TusB from Thalassolituus is a small subunit of a bacterial sulfurtransferase complex. The site considered here combined a helical face near its C terminus with neighbouring strands and loops, and the binder was an antibody Fv with a heavy chain (HC) and a light chain (LC).

Target sequence: MILHQILSGKTQTLTDLSTVINPHDGLMLIGDGCYQISNRKLTAMTSNIFARTQDVDCRGLANLAQEIDLKLINDAEWVGLTLRFNKVVSWK

Starting design: VH: QVQLVQSGAEVKKPGSSVKVSCKASGYTFTSYDMSWVRQAPGQGLEYLGYIIPRYGYTNYNEKFKGRVTITADKSTSTAYMELSSLRSEDTAVYYCARIDKGDPVTLNIDVWGQGTMVTVSS VL: DVVMTQSPLSLPVTLGQPASISCRSSQSFKSPSRLNGINWFQQRPGQSPRRLIYKLSNRASGVPDRFSGSGSGTDFTLKISRVEAEDVGVYYCMQSYFPPPTFGQGTKLEIK

This is the structural model for those sequences.
Amino acid sequence: MILHQILSGKTQTLTDLSTVINPHDGLMLIGDGCYQISNRKLTAMTSNIFARTQDVDCRGLANLAQEIDLKLINDAEWVGLTLRFNKVVSWK
Amino acid sequence: QVQLVQSGAEVKKPGSSVKVSCKASGYTFTSYDMSWVRQAPGQGLEYLGYIIPRYGYTNYNEKFKGRVTITADKSTSTAYMELSSLRSEDTAVYYCARIDKGDPVTLNIDVWGQGTMVTVSS
Amino acid sequence: DVVMTQSPLSLPVTLGQPASISCRSSQSFKSPSRLNGINWFQQRPGQSPRRLIYKLSNRASGVPDRFSGSGSGTDFTLKISRVEAEDVGVYYCMQSYFPPPTFGQGTKLEIK
């Protein structure tokens, strides 16, 4: 199981991800990747969706994040998450 | 086959500390995370925290943060839980509990130790 | 913390009859990821807990098929289709998705 870290808000990033992601994989939104919260493909790929609380808040995305089924996590929780997956892959 | 064998019962005075050991066998110790759960006499189960033995990463229940320390010794396949500043309310059976490997998102418990009774009395 | 509320707390059952234990959560478990954190344990008298059901409905190895788990949202159920004498003990539901993991208060199953 792979944790896919998304650092880009570009639509093409999720399109590319959709070709390789498995439903049991995790999807972690970081930085500008948090703008993917509005992308309809996000919840179709997996239900294991996370976002960095600080990055969501500073971009004014907290209300949008509440509208979808994702988990806001802090940096300590993020470290634990990366250690529990077999592999971590970043998408810029 | 998979076994978690804990240290024996302890009687402690208020204000002291207790350290409980949990020896794992029958599996690769660094491939599974280890949690600790307690059960006060006649009461339900309460989660304390967990460790990822490979990395030494710990996460504690906020209720116990500052009093609980969880460690692991990879060379002896042994996890430890230390609880400090003991009170009578800490009288309980303490369990080590292995976290299932099958889901990195949840902290599901698959194997329990036999339990260690800790009695705090003056 | 997510509160898990079990009912009934005491369950006297006649041998061979069905039993049902309810567990209700204070948070919704509406996705497969959340439901994977729903577990049931059995604690026989004088023993440590043992895993019965994990990921909502999967029986652990060695658990008889008379045990089944189900539910969604905030409501979860453990069913025993035909109670046997060895089923005496306390049953706990647990959620492990939302930190910290939390347990129901337990249901004591007894034979009438």

All structures and binding effects described here were computed, not measured. Numbering runs sequentially along each chain rather than by an antibody scheme, and residues without an HC or LC label belong to the target.

In the starting model, HC Ile52, HC Tyr55 and HC Tyr57 gathered around Leu83, while HC Asp33 formed a salt bridge with Arg84. The tip of CDR-H3 lay against Met1, Asn48, Phe50, Arg84 and Phe85, and the light chain met Ser47, Asn48, Asp69 and Lys71. Each variant was made from, and compared with, the best design so far, called the baseline.

Relative to the starting baseline, HC p.Tyr55Arg with HC p.Asp103Thr was predicted to bind about the same. HC Arg55 rested on Leu83 as the tyrosine had, suggesting that its aliphatic stem could stand in for a ring. HC residue 103 stayed peripheral, grazing Asn48 and Arg84 instead of Met1 and Arg84. Neither swap was kept.

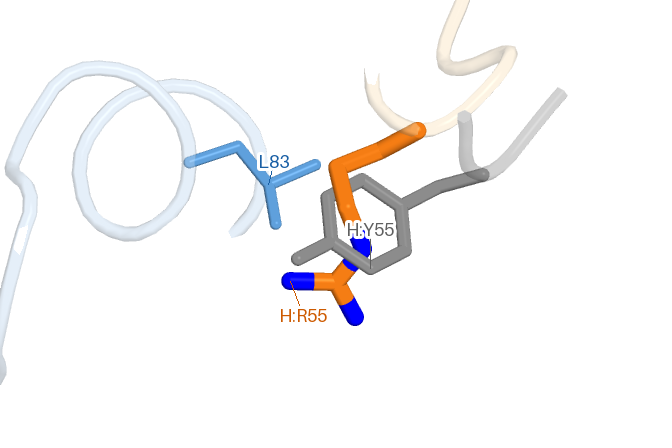
HC p.Tyr55Arg beside Leu83, with the old side chain gray, the new one orange and the target's residues blue. These views use one predicted model apiece and draw its polar contacts as dashes; the description keeps to bonds found in a majority of the models.

The LC p.Lys30Leu variant was expected to bind far less avidly than the baseline. LC Lys30 had lain against Asp69, and with leucine the binder could not be placed reliably. Losing a positive charge beside an acidic residue was a plausible cause, although no salt bridge had been modelled there. The lysine stayed.

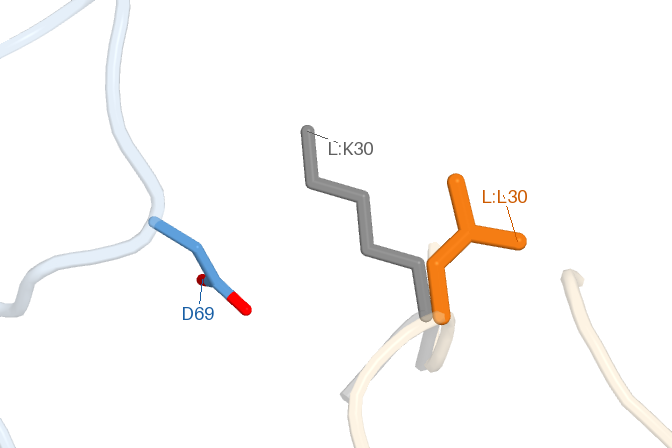
LC p.Lys30Leu near Asp69, with the variant laid onto the earlier design's pose.

When HC p.Val105Leu with HC p.Asn108Ser was set against the baseline, its computed binding was much the same. HC Leu105 retained valine's contacts with Asn48 and Phe50 and also reached Lys71, both by packing and through a backbone hydrogen bond. HC residue 108 had no lasting contact in either form. The added contacts brought no net benefit, and the pair was dropped.

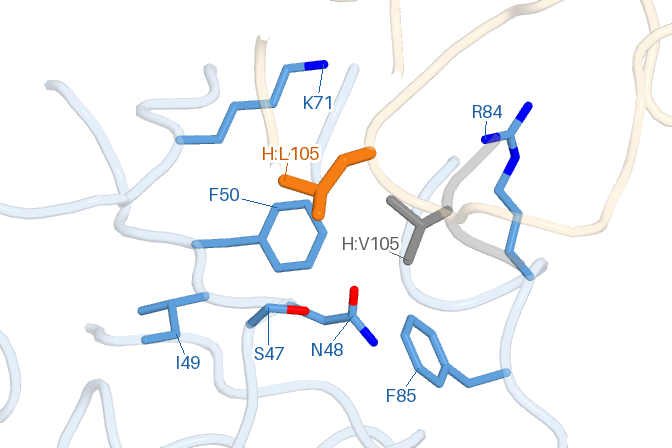
HC p.Val105Leu among Asn48, Phe50, Lys71 and Phe85.

With HC p.Pro104Asp and LC p.Pro32His, predicted affinity sank far below the baseline. HC Pro104 had nestled against Met1, Arg84 and Phe85, its backbone hydrogen bonded to Arg84, whereas LC Pro32 had only brushed Ser47. The variant gave no trustworthy pose and was discarded. A carboxylate may have suited the methionine and phenylalanine poorly, but removing either proline could also have loosened a loop.

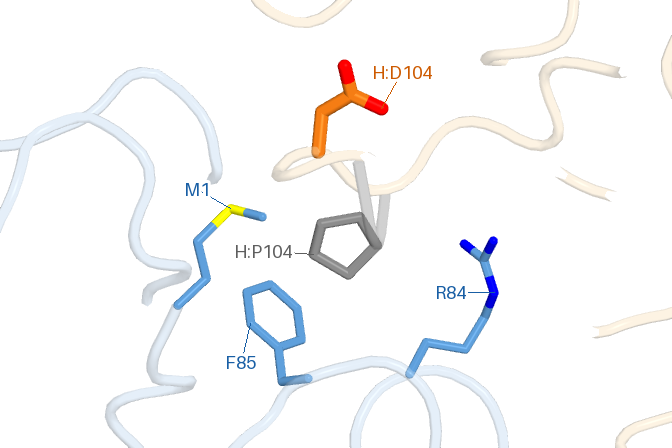
HC p.Pro104Asp near Met1, Arg84 and Phe85, with the variant laid onto the earlier design's pose.

Judged against the baseline, HC p.Tyr57Met with HC p.Asp100Met had a far looser modelled hold. HC Tyr57 had covered Val79, Gly80 and Leu83 and hydrogen bonded to the Ala76 backbone, while HC Asp100 had scarcely reached Arg84. Glycine leaves a shallow spot on a helix that a flat ring can cover, perhaps better than flexible methionine. With no dependable pose, however, the swaps could not be judged separately, and both were rejected.

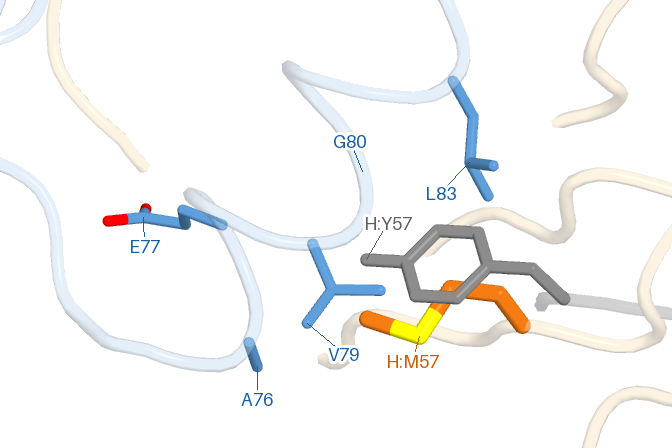
HC p.Tyr57Met beside Ala76, Val79, Gly80 and Leu83.

Relative to the baseline, LC p.Ser31Tyr with LC p.Pro99Glu was predicted to bind better. LC Ser31 had hydrogen bonded to Asp69; the tyrosine instead lay along Glu67, Ile68 and Asp69 and bonded to the backbone of Gln66, Glu67 and Ile68. LC Pro99 had skimmed Lys71 and Glu77, and the glutamate pressed against Glu77 despite their like charges. The tyrosine's contacts looked more attractive, but that did not establish which swap helped. Both entered the new baseline.

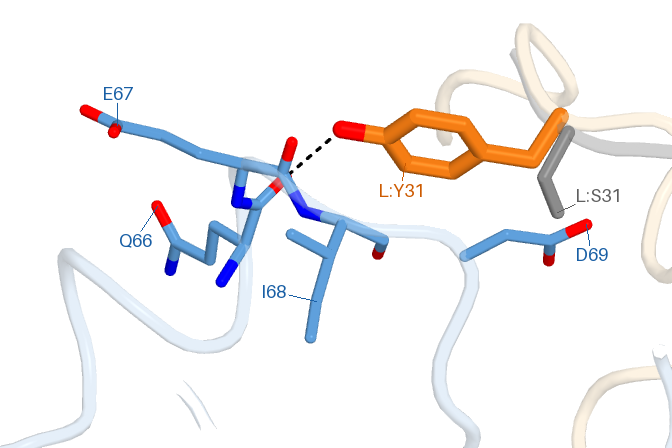
LC p.Ser31Tyr beside Gln66, Glu67, Ile68 and Asp69, with the old binder laid onto the new pose.

The variant carrying HC p.Tyr57Gln and LC p.Glu99Ser was expected to bind less avidly than this new baseline. HC Gln57 preserved the bond to Ala76 and the contacts with Val79 and Leu83, but left Gly80 uncovered. LC Ser99 replaced the like-charge encounter at Glu77 with a hydrogen bond. Since that exchange looked chemically benign, the missing ring was the likelier cause. Neither swap was retained.

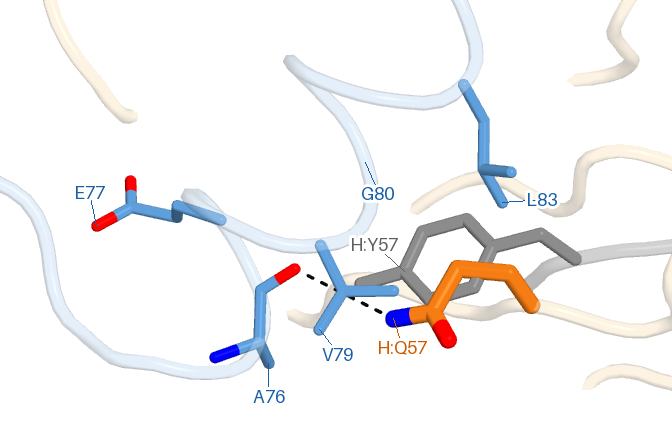
HC p.Tyr57Gln facing Ala76, Val79, Gly80 and Leu83.

Set against the baseline, HC p.Pro104Gln with LC p.Ser33Met showed far inferior computed binding. HC Gln104 kept the backbone bond to Arg84 and the contact with Phe85, but lost the one proline now made with Asn48. LC Met33 leaned on Ser47 and Asp69, keeping a backbone bond to Asp69 while giving up serine's side-chain bond. Lost proline rigidity or the missing hydroxyl could have mattered, and the baseline stood.

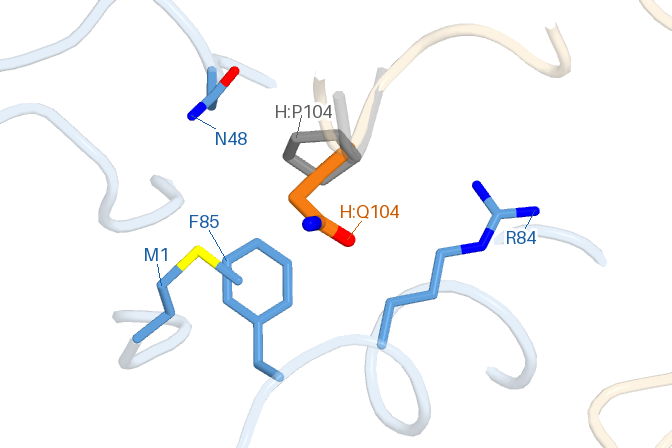
HC p.Pro104Gln among Met1, Asn48, Arg84 and Phe85.

With LC p.Tyr31His alone, predicted affinity fell far below the baseline. Histidine touched and hydrogen bonded to Asp69 but lost tyrosine's reach to Gln66, Glu67 and Ile68. Backbone bonds from HC Val105 to Lys71 and from LC Ser33 to Asp69 also disappeared. Histidine apparently fitted poorly, though these losses did not prove that a long side chain was required. The tyrosine remained.

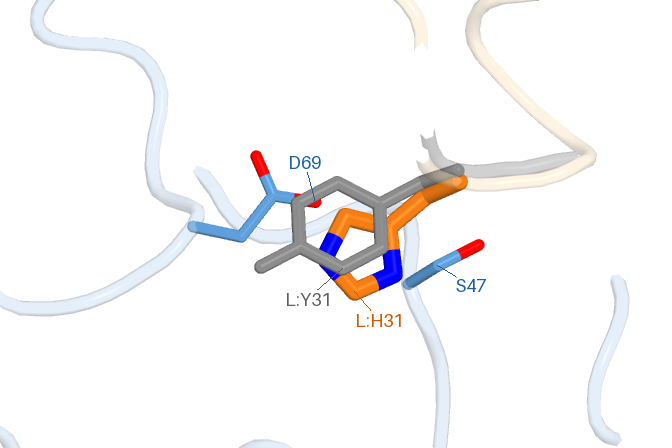
LC p.Tyr31His near Ser47 and Asp69, with the old binder laid onto the new pose.

Judged against the baseline, HC p.Tyr50Phe with LC p.Tyr31Leu had a modelled hold neither clearly firmer nor looser. HC residue 50 only grazed Arg84 with either ring. LC Leu31 sat against Ile68 and Asp69 without tyrosine's hydrogen bonds to the target backbone. Those bonds therefore seemed dispensable, and their loss was probably not the whole explanation for the histidine result. The pair was not adopted.

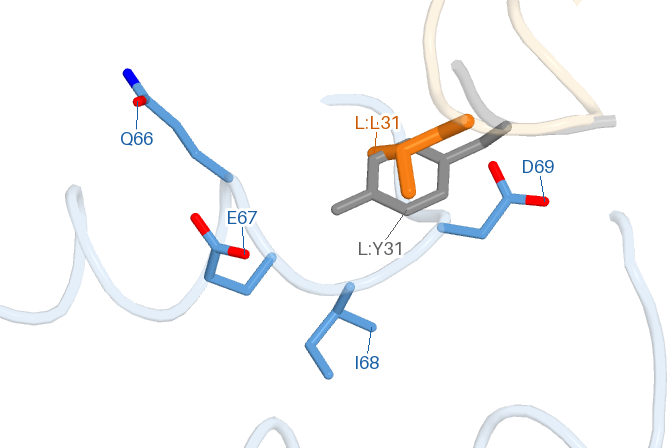
LC p.Tyr31Leu alongside Gln66, Glu67, Ile68 and Asp69.

Relative to the baseline, LC p.Ser33His was predicted to bind worse. Serine had bonded to Asp69 through its backbone and side chain. Histidine did likewise and added bonds to Ser47 and Asn48, but HC Pro104 and HC Val105 both lost contact with Asn48. The larger residue may have gained its partners at the expense of CDR-H3, and serine was kept.

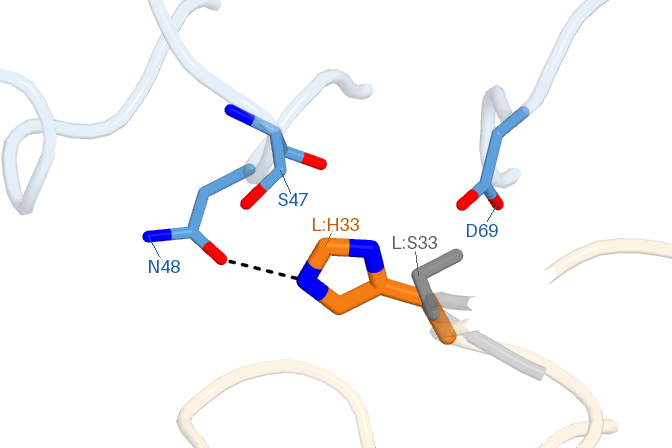
LC p.Ser33His among Ser47, Asn48 and Asp69.

The variant combining HC p.Tyr55Leu and LC p.Arg34Val was expected to bind much less avidly than the baseline. HC Tyr55 had rested on Leu83. LC Arg34, initially salt bridged to Asp69, only lightly touched Asp69 and Leu70 in this baseline. No reliable pose emerged, and the pair was discarded. Because HC position 55 had tolerated arginine, lost charge near Asp69 was a reasonable suspect, although leucine might also have fitted badly.

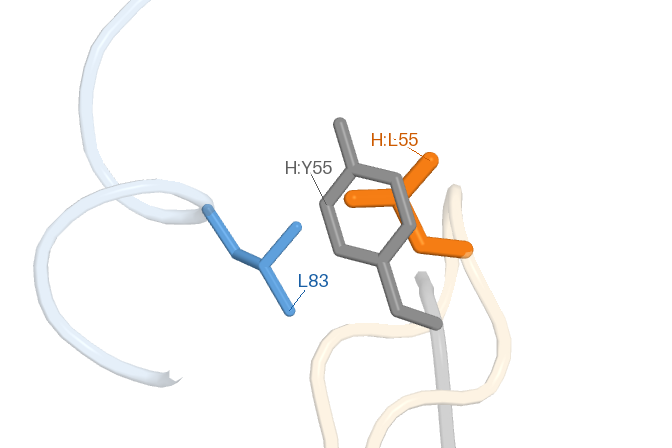
HC p.Tyr55Leu next to Leu83.

When HC p.Asp33Ser with HC p.Tyr57Phe was set against the baseline, its computed binding was superior. HC Phe57 gave up the bond to Ala76 but still covered Val79, Gly80 and Leu83, suggesting that this nonpolar patch needed the ring more than the hydroxyl. HC Ser33 lost the salt bridge to Arg84 and made no persistent contact. Arg84 instead gained a hydrogen bond from HC Tyr50 and packing from HC Pro104, which may have compensated. Both swaps were carried forward.

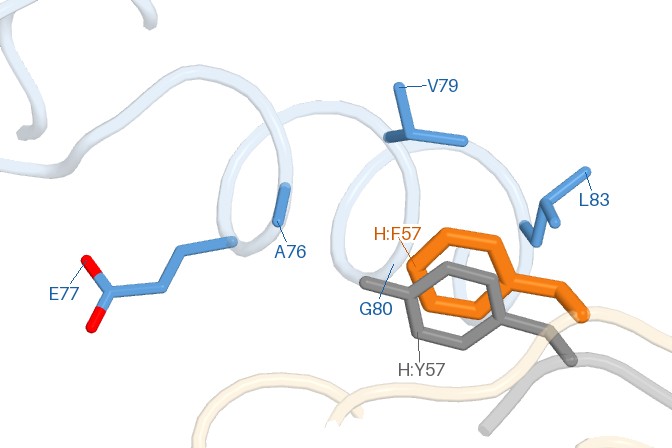
HC p.Tyr57Phe beside Ala76, Val79, Gly80 and Leu83.

With HC p.Phe57Ile, predicted affinity dropped below the updated baseline. Isoleucine touched Ala76 instead of Val79, Gly80 and Leu83, and the binder shifted, separating HC Tyr55 from Leu83 and breaking the bond between HC Tyr50 and Arg84. Hydrophobicity alone seemed insufficient, as a branched side chain cannot offer a ring's flat face. Phenylalanine stayed.

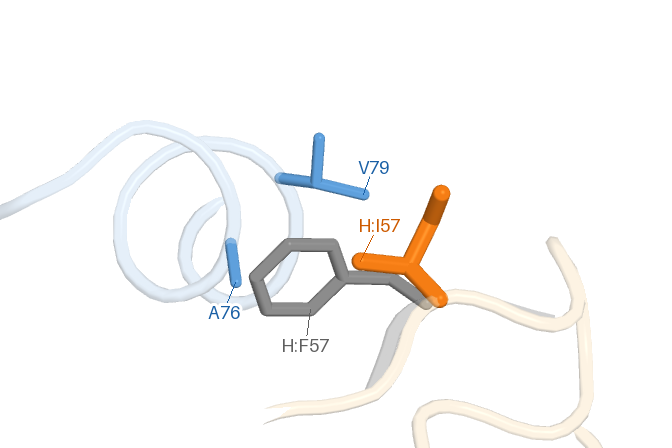
HC p.Phe57Ile near Ala76 and Val79, with the old binder laid onto the new pose.

Judged against the baseline, HC p.Leu107Asp with LC p.Tyr97Leu had a far looser modelled hold. HC Leu107 had lain against Arg84, and LC Tyr97 had engaged Lys71 through packing and a backbone hydrogen bond. The variant could not be positioned with confidence and was rejected. Arginine and lysine have long nonpolar stems, so either swap may have removed useful packing that an added negative charge could not replace.

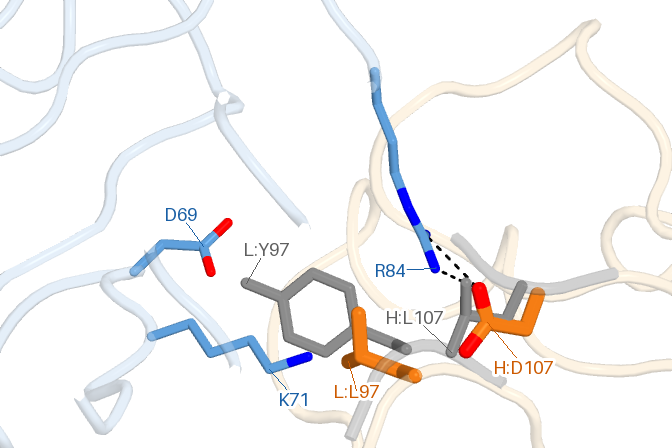
LC p.Tyr97Leu and HC p.Leu107Asp with Asp69, Lys71 and Arg84.

Relative to the baseline, HC p.Phe57Tyr with LC p.Tyr31Ser was predicted to bind about equally well. Both swaps restored starting residues. HC Tyr57 regained its bond to Ala76 while covering the same helical patch, and LC Ser31 gave up Ile68 but hydrogen bonded to Asp69. A level result could have meant either neutral swaps or opposing effects. The baseline was unchanged.

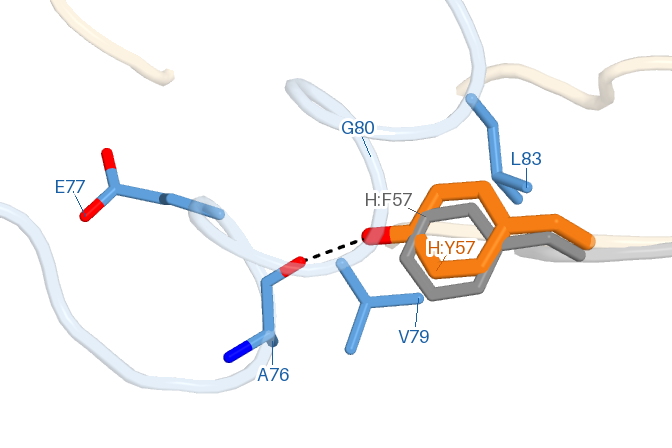
HC p.Phe57Tyr facing Ala76, Val79, Gly80 and Leu83.

The variant with LC p.Tyr31Ser alone was expected to bind more avidly than the baseline. By this stage the tyrosine only rested on Ile68 and Asp69, without its earlier hydrogen bonds. Serine bonded to Asp69, while LC Ser33 traded its bond to Asp69 for bonds to Ser47 and the Asn48 backbone, perhaps seating the loop better. The swap was kept. This variant differed from the preceding one only at HC position 57, which implied that phenylalanine was preferable to tyrosine there.

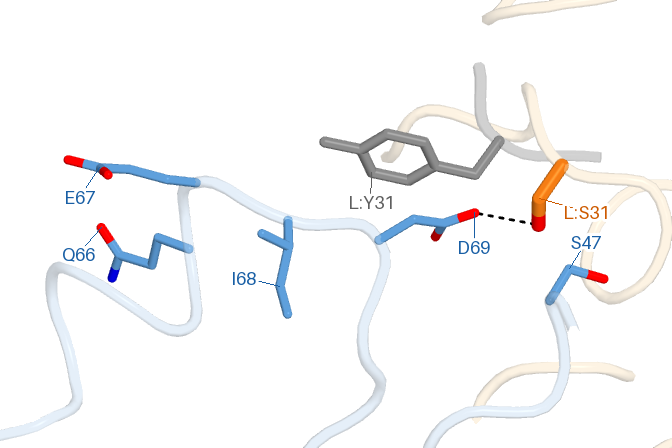
LC p.Tyr31Ser with Ser47, Glu67, Ile68 and Asp69.

That variant was the best design overall: VH: QVQLVQSGAEVKKPGSSVKVSCKASGYTFTSYSMSWVRQAPGQGLEYLGYIIPRYGFTNYNEKFKGRVTITADKSTSTAYMELSSLRSEDTAVYYCARIDKGDPVTLNIDVWGQGTMVTVSS VL: DVVMTQSPLSLPVTLGQPASISCRSSQSFKSPSRLNGINWFQQRPGQSPRRLIYKLSNRASGVPDRFSGSGSGTDFTLKISRVEAEDVGVYYCMQSYFEPPTFGQGTKLEIK

It differed from the start by HC p.Asp33Ser, HC p.Tyr57Phe and LC p.Pro99Glu. It was predicted to bind far better than the starting design, and its interface was modelled with confidence.

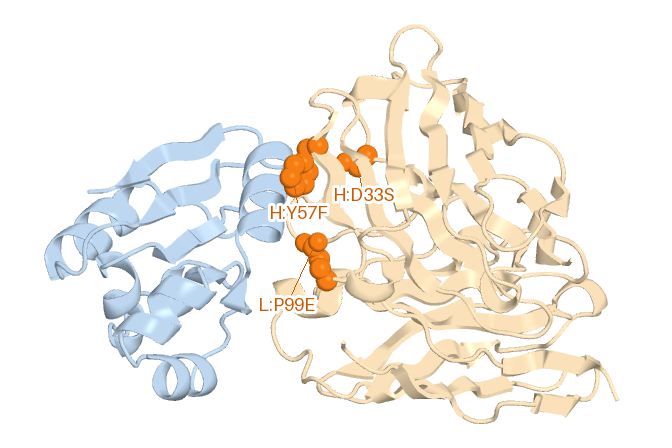
The whole final complex, with the target pale blue, the binder pale orange and the side chains that differ from the start as orange spheres.

Taken together, the predictions favored a flat aromatic ring at HC position 57, preferably phenylalanine, over Val79, Gly80 and Leu83, with HC Ile52 and HC Tyr55 alongside. Around Arg84 they favored a design with HC Tyr50 as a hydrogen bond partner and HC Pro104 and HC Leu107 as nonpolar neighbours, while HC Val105 covered Asn48, Phe50 and Phe85. A salt bridge from HC position 33 was unnecessary, although neither HC Ser33 nor LC Glu99 was tested alone. On the light chain, they favored small hydroxyl side chains at LC positions 31 and 33 for Asp69, Ser47 and Asn48, positive residues at LC positions 30 and 34 near Asp69, and LC Tyr97 against Lys71.

The clearest choices to avoid, each predicted to weaken binding on its own, were isoleucine at HC position 57, leucine at LC position 30 and histidine at LC position 31 or 33. Paired swaps also argued, less directly, against methionine or glutamine at HC position 57, polar replacements for HC Pro104 or HC Leu107, and smaller aliphatic replacements for LC Arg34 or LC Tyr97.